# Mutating a minibinder against HslV

A phenylalanine follows directly on the opening methionine of our target, putting an aromatic ring almost at the tip of the chain. The protein is the ATP-dependent protease subunit HslV from Caldicellulosiruptor bescii, and the binder is a helical miniprotein of 71 residues.

Target sequence: MFHATTIVAVKKGESVAIAGDGQVTFSQNMIMKSTAKKVRKLYNGKVLVGFAGSVADAITLCEKFEEKLEQNSGNLQKSVVELAKEWRQDKVLRRLEALMVVADKDHLFVVSGSGEVVEPDDNIAAIGSGGPYALAAARALLQSTDLSAAEIARKALEIAASICVYTNNNITVLEL

Starting binder: SSEEMRRRAKRLISGDPSPEELVEFLVEVPEISDEIKDELRKLAREAKSMSKEEREELIRELKGFIYLLFL

Computed backbone of the complex, before any changes:
Amino acid sequence: MFHATTIVAVKKGESVAIAGDGQVTFSQNMIMKSTAKKVRKLYNGKVLVGFAGSVADAITLCEKFEEKLEQNSGNLQKSVVELAKEWRQDKVLRRLEALMVVADKDHLFVVSGSGEVVEPDDNIAAIGSGGPYALAAARALLQSTDLSAAEIARKALEIAASICVYTNNNITVLEL
Amino acid sequence: SSEEMRRRAKRLISGDPSPEELVEFLVEVPEISDEIKDELRKLAREAKSMSKEEREELIRELKGFIYLLFL
Repeated sequence: MFHATTIVAVKKGESVAIAGDGQVTFSQNMIMKSTAKKVRKLYNGKVLVGFAGSVADAITLCEKFEEKLEQNSGNLQKSVVELAKEWRQDKVLRRLEALMVVADKDHLFVVSGSGEVVEPDDNIAAIGSGGPYALAAARALLQSTDLSAAEIARKALEIAASICVYTNNNITVLEL
Repeated sequence: SSEEMRRRAKRLISGDPSPEELVEFLVEVPEISDEIKDELRKLAREAKSMSKEEREELIRELKGFIYLLFL
């Protein structure tokens, strides 16, 4: 029903940045919000998170993730592994229609509502309707420029917004 | 007023609201277009004939959106 659209995260050297557009849609084709904040800092500003897909499902996933972060004293890798194990063990677990990107200074992960966890080989994660466009743009910029992680994330979303009707130019960027 | 809206959102999210109560709150949000407010009002009317499972999913969807807007 309510869907958030596009997130990209970039890890470059010691720097990590995440960017999200502001668009939320209702019933697939109506713009409900253009200035939504789909990226956040968690755990005293040490962890970045962004989400796309079903808003309700993404919030459920994020709440469970926050619980794991508190339980593991902010250890990102341990928290995502334990989240995935819990999801796989729940025989009646409803499959969620969301993806989440999480990062700290050391790691970058994509987490699905079905409990899948992926650590990208190339230090770029992109999710949502504009994700493939943002990923390609971020990859090219990372390989070919000296831009910061934050500049790459912003420009990648700007490019995705020029292509994807579900991605707008109201971009929020957060960095560590 | 913004602080009051945030307080009301927190109360709704943590409670056991009906679809009608959630829609009543959302139609007061200035940033939501009149077209979408009309669709939300239609959903609240349709909720009366929804199954228990359908109503619970609608509540979950509306709470999620309120959370995104305010929390």

Every structure and binding outcome described here comes from computational prediction, and none has been measured. Each mutant is made from the current lead, the best design so far, and compared with it. The first lead is the starting binder, which the predictions cannot place reliably on the target.

1. E61L swaps a glutamate in the binder's fourth helix for leucine, and the modelled interface deteriorates. Leucine trades a negative charge for a branched, oily side chain. Neither version settles into a dependable pose, so no contact can be blamed. Glu61 stays.

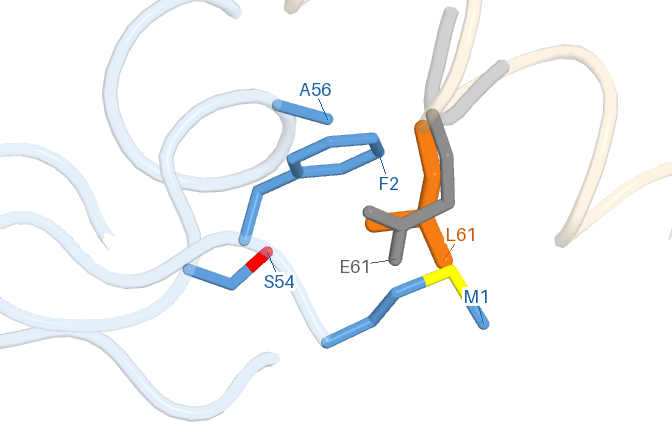
E61L near target Met1, Phe2, Ser54 and Ala56, with the old side chain in gray, the new one in orange and target residues in blue. In every panel, a dashed line is a polar contact in that particular model; the discussion ignores those that don't recur across predictions.

2. S33E puts a glutamate in the loop before the binder's third helix, leaving the modelled interface about level. The longer, charged side chain brings no more certainty about where the binder sits, and the lead keeps its serine.

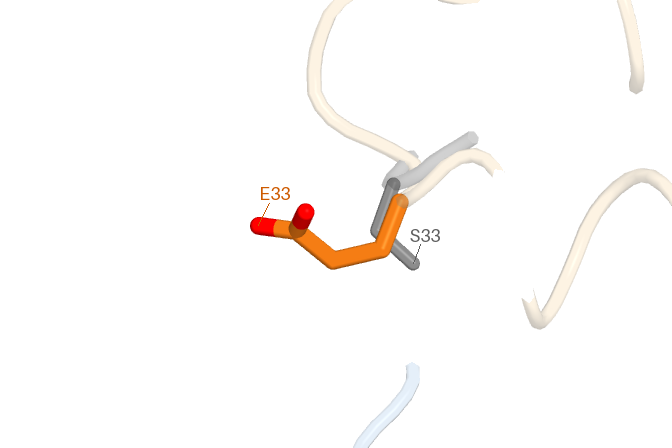
S33E, with no target residue close enough to be drawn.

3. With E57R, a charge reversal in the binder's fourth helix, the modelled interface hardly changes. Arginine could in principle pair with an acidic group, but the placement remains too uncertain to identify a partner. The mutation is set aside.

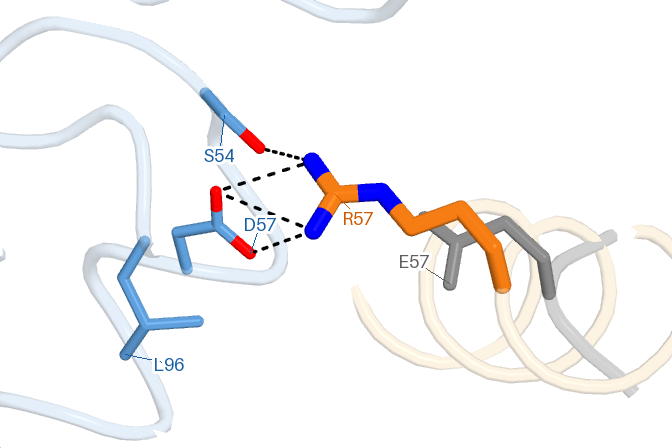
E57R alongside target Ser54, Asp57 and Leu96.

4. E61W returns to binder position 61 with tryptophan, and the modelled interface deteriorates. There are still no trustworthy contacts to read. Since leucine fares poorly here too, exchanging this glutamate for hydrophobic surface seems unhelpful, whether branched or aromatic. The lead is unchanged.

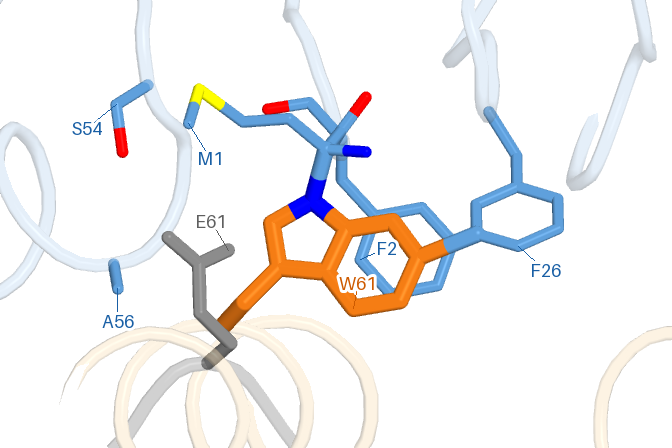
E61W with target Met1, Phe2, Phe26, Ser54 and Ala56.

5. The modelled interface for L40R, in the binder's third helix, deteriorates. A compact hydrophobic side chain becomes long and positively charged, which would be costly in a buried spot. With the pose unresolved, that is only a possibility. Leu40 is retained.

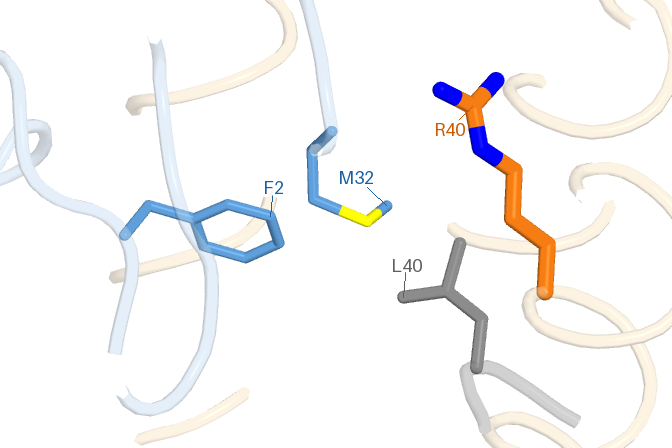
L40R beside target Phe2 and Met32.

6. E35P brings proline to the start of the binder's third helix, and the modelled interface holds roughly steady. Proline is often tolerated in a helix's first turn, where its missing amide hydrogen matters little. The binder still lacks a reliable position, and the mutation is dropped.

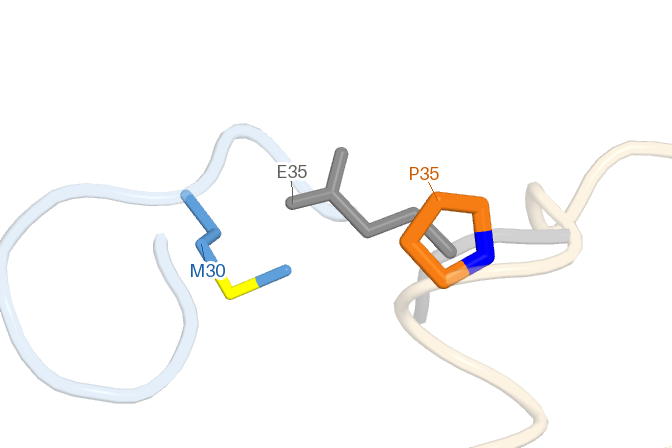
E35P near target Met30.

7. Under L68Y, near the end of the binder's fourth helix, the modelled interface deteriorates. Tyrosine adds a rigid ring and a polar hydroxyl, either of which might be awkward, but the uncertain pose cannot settle the matter. The lead keeps Leu68.

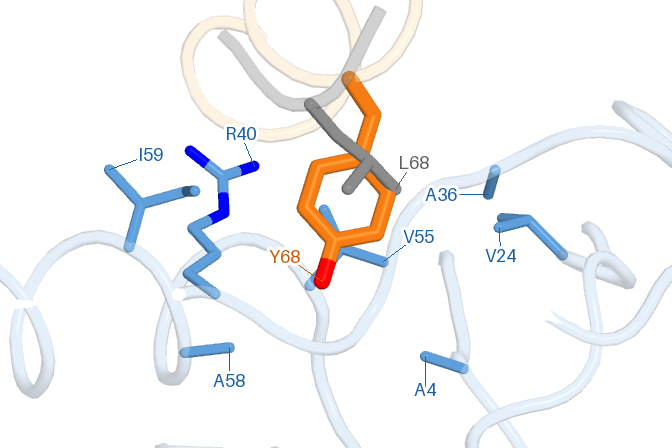
L68Y among target Ala4, Val24, Ala36, Arg40, Val55, Ala58 and Ile59.

8. L68I tries isoleucine at the same binder position and leaves the modelled interface much as it was. Isoleucine preserves leucine's size and hydrophobicity, which may be why it fares better than tyrosine. No convincing pose emerges, and leucine stays.

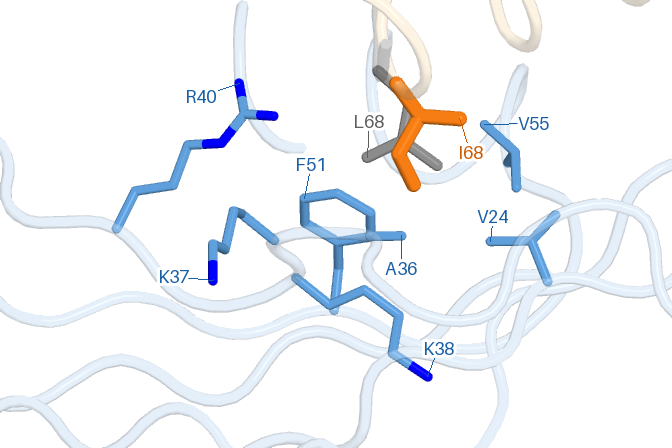
L68I among target Val24, Ala36, Lys37, Lys38, Arg40, Phe51 and Val55.

9. L71E makes the binder's last residue acidic, with little effect on the modelled interface. Chain ends are often mobile and forgiving, though there are no dependable contacts to confirm that here. The starting binder remains the current lead.

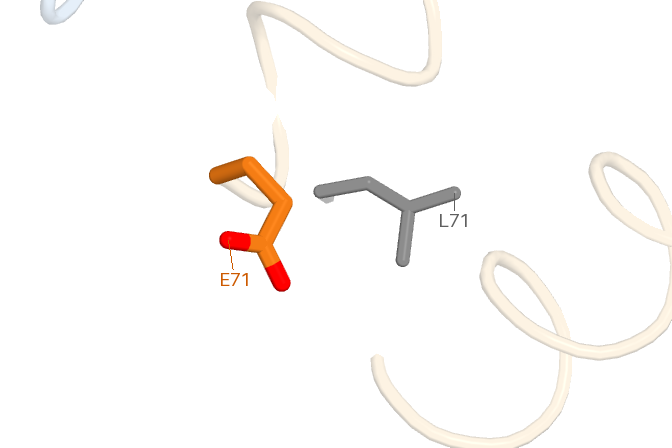
L71E, with no target residue within drawing range.

10. R60Y places a tyrosine in the binder's fourth helix, and the modelled interface improves dramatically. With arginine there was no credible pose; now there is one. Tyr60 rests against target Ala56 and Asp57, and forms hydrogen bonds with the backbone of Ala56 and with Asp57 and Thr60, all on one target helix. A stiff ring tipped with a hydroxyl offers both a flat packing surface and a well-placed polar group, which probably anchors the binder better than flexible arginine. This mutant becomes the current lead.

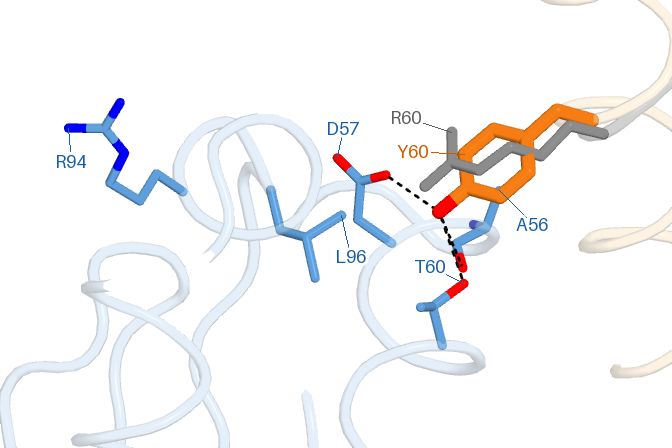
R60Y with target Ala56, Asp57, Thr60, Arg94 and Leu96.

11. I36A trims a side chain in the binder's third helix, and the modelled interface improves by a wide margin. Ile36 touched target Met30 and Met32, while Ala36 reaches only Met32. Elsewhere, binder Glu31 and Phe65 both come to lie against target Lys33, and binder Glu39 loses touch with target Phe26. Isoleucine may have been holding the surfaces apart, so that a smaller residue lets the binder reseat itself. Alanine also suits helices well. The mutation joins R60Y in the current lead.

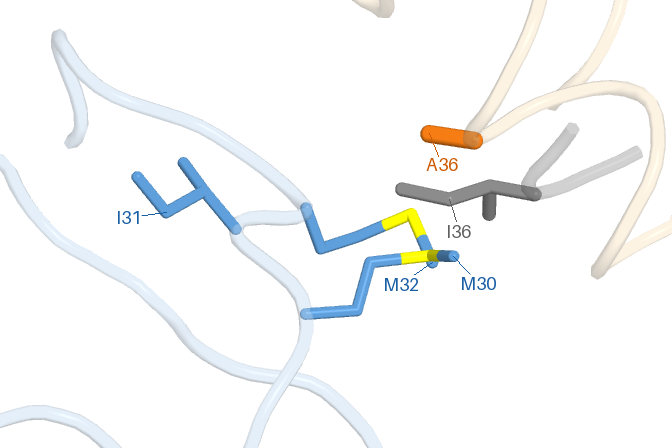
I36A next to target Met30, Ile31 and Met32.

12. L40E introduces an acid into the binder's third helix, and the modelled interface deteriorates sharply. Glu40 meets target Met32 just as Leu40 did, and binder Glu39 regains contact with target Phe26, so the contacts alone do not account for the drop. The likely cost is holding a charge against a nonpolar methionine. That would also fit the earlier result with arginine, as neither sign of charge does well here. Leu40 stays.

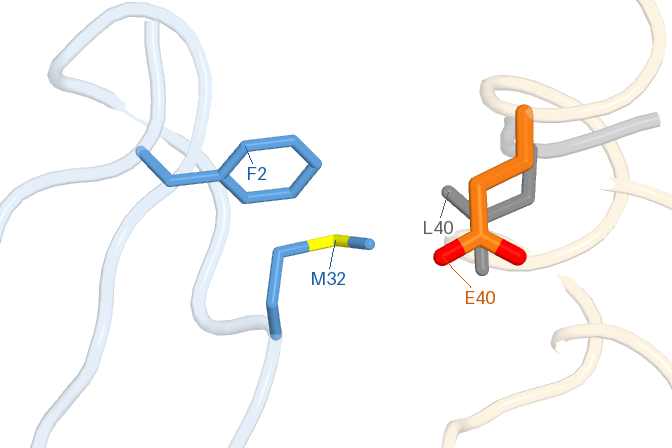
L40E beside target Phe2 and Met32.

13. With E61M, in the binder's fourth helix, the modelled interface deteriorates. Methionine lies against target Met1 and Phe2, as the glutamate did. However, binder Glu31 loses its salt bridge to target Lys33 and binder Leu58 parts from target Met1, while binder Glu39 picks up target Phe26. Leucine, tryptophan and methionine have now all fallen short of glutamate. Its charge may suit the nearby amino terminus of the target, though no such bond is seen. The lead keeps Glu61.

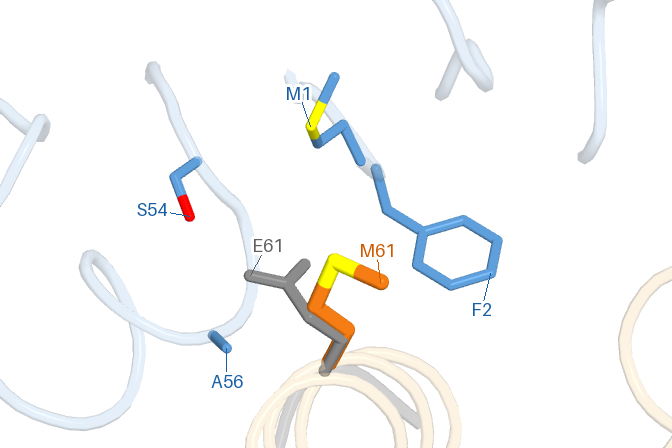
E61M near target Met1, Phe2, Ser54 and Ala56.

14. L68Q makes binder position 68 polar, and the modelled interface deteriorates severely. Leu68 nestled against target Ala36, Phe51 and Val55. Glutamine keeps Ala36 and Val55 and adds a hydrogen bond to the backbone of target Lys37, but it loses Phe51. Binder Glu31 also stops lying against target Lys33. The new bond apparently cannot pay for putting an amide in a hydrophobic pocket. Taken with tyrosine and isoleucine, this suggests a preference for a medium-sized aliphatic residue, and Leu68 is retained.

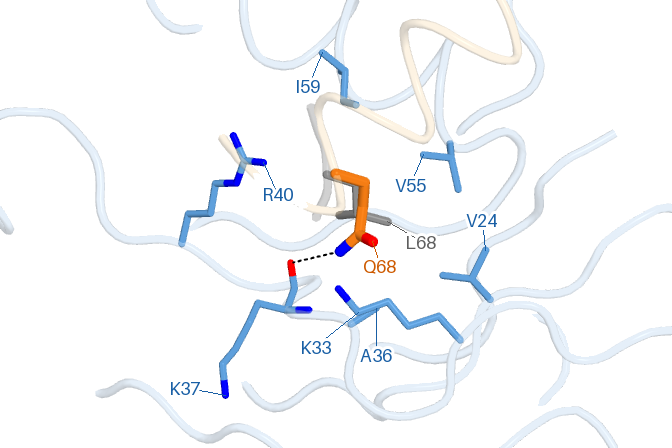
L68Q among target Val24, Lys33, Ala36, Lys37, Arg40, Val55 and Ile59.

15. Y67K replaces a tyrosine in the binder's fourth helix with lysine, and the modelled interface improves. Tyr67 leaned on target Arg40 and Ile59. Lys67 keeps the Ile59 contact, forms a salt bridge with target Glu63, and hydrogen-bonds through its own backbone to target Arg40. Next door, binder Leu68 now reaches Ile59 too. Lysine seems well matched to this border between oily and charged surface, with a hydrocarbon stem for the isoleucine and a positive tip for the glutamate. The mutation is carried forward.

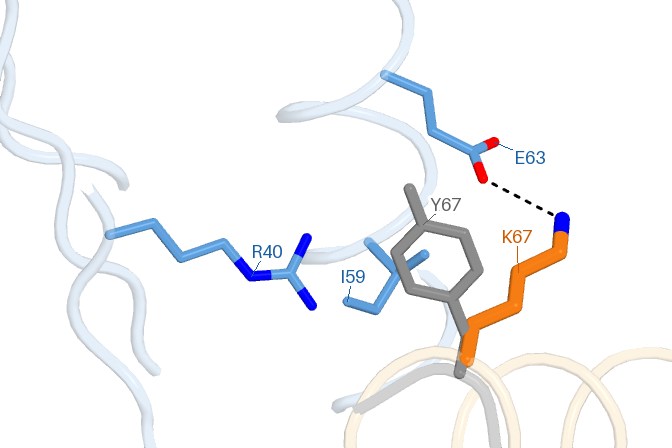
Y67K with target Arg40, Ile59 and Glu63.

The best design overall combines R60Y, I36A and Y67K. Its modelled interface is greatly improved over the start, and its pose is predicted with confidence.

Final binder: SSEEMRRRAKRLISGDPSPEELVEFLVEVPEISDEAKDELRKLAREAKSMSKEEREELIYELKGFIKLLFL

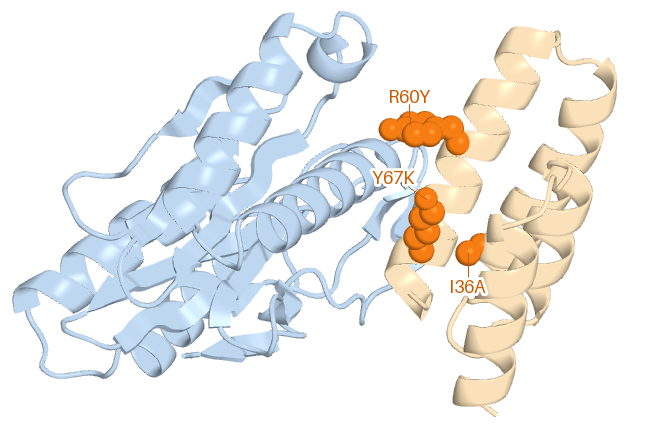
The whole final complex, with the target in pale blue, the binder in pale orange and the side chains that differ from the start as orange spheres.

## What HslV wants from a binder

The predictions favor a hydrophobic center built from the binder's third and fourth helices. Binder Leu40, Leu43, Leu58, Leu62 and Phe65 together cover target Met1, Phe2, Val24, Phe26 and Met32, although of these binder positions only 40 was varied. Binder Leu68 fits against target Phe51, Val55 and Ile59. Position 36, facing target Met32, does better with a small alanine than with isoleucine.

Around that center, the models favor specific polar partners. Tyrosine at binder position 60 supplies packing and hydrogen bonds to target Ala56, Asp57 and Thr60. Lysine at 67 pairs with target Glu63, binder Glu31 pairs with target Lys33, and glutamate remains the preferred residue at 61.

The same predictions argue against a charge at binder position 40, glutamine or tyrosine at 68, and hydrophobic replacements at 61. The mutations at 33, 35, 57 and 71 make little difference, but they were tried before a reliable pose existed, so they say little about what the final interface would tolerate.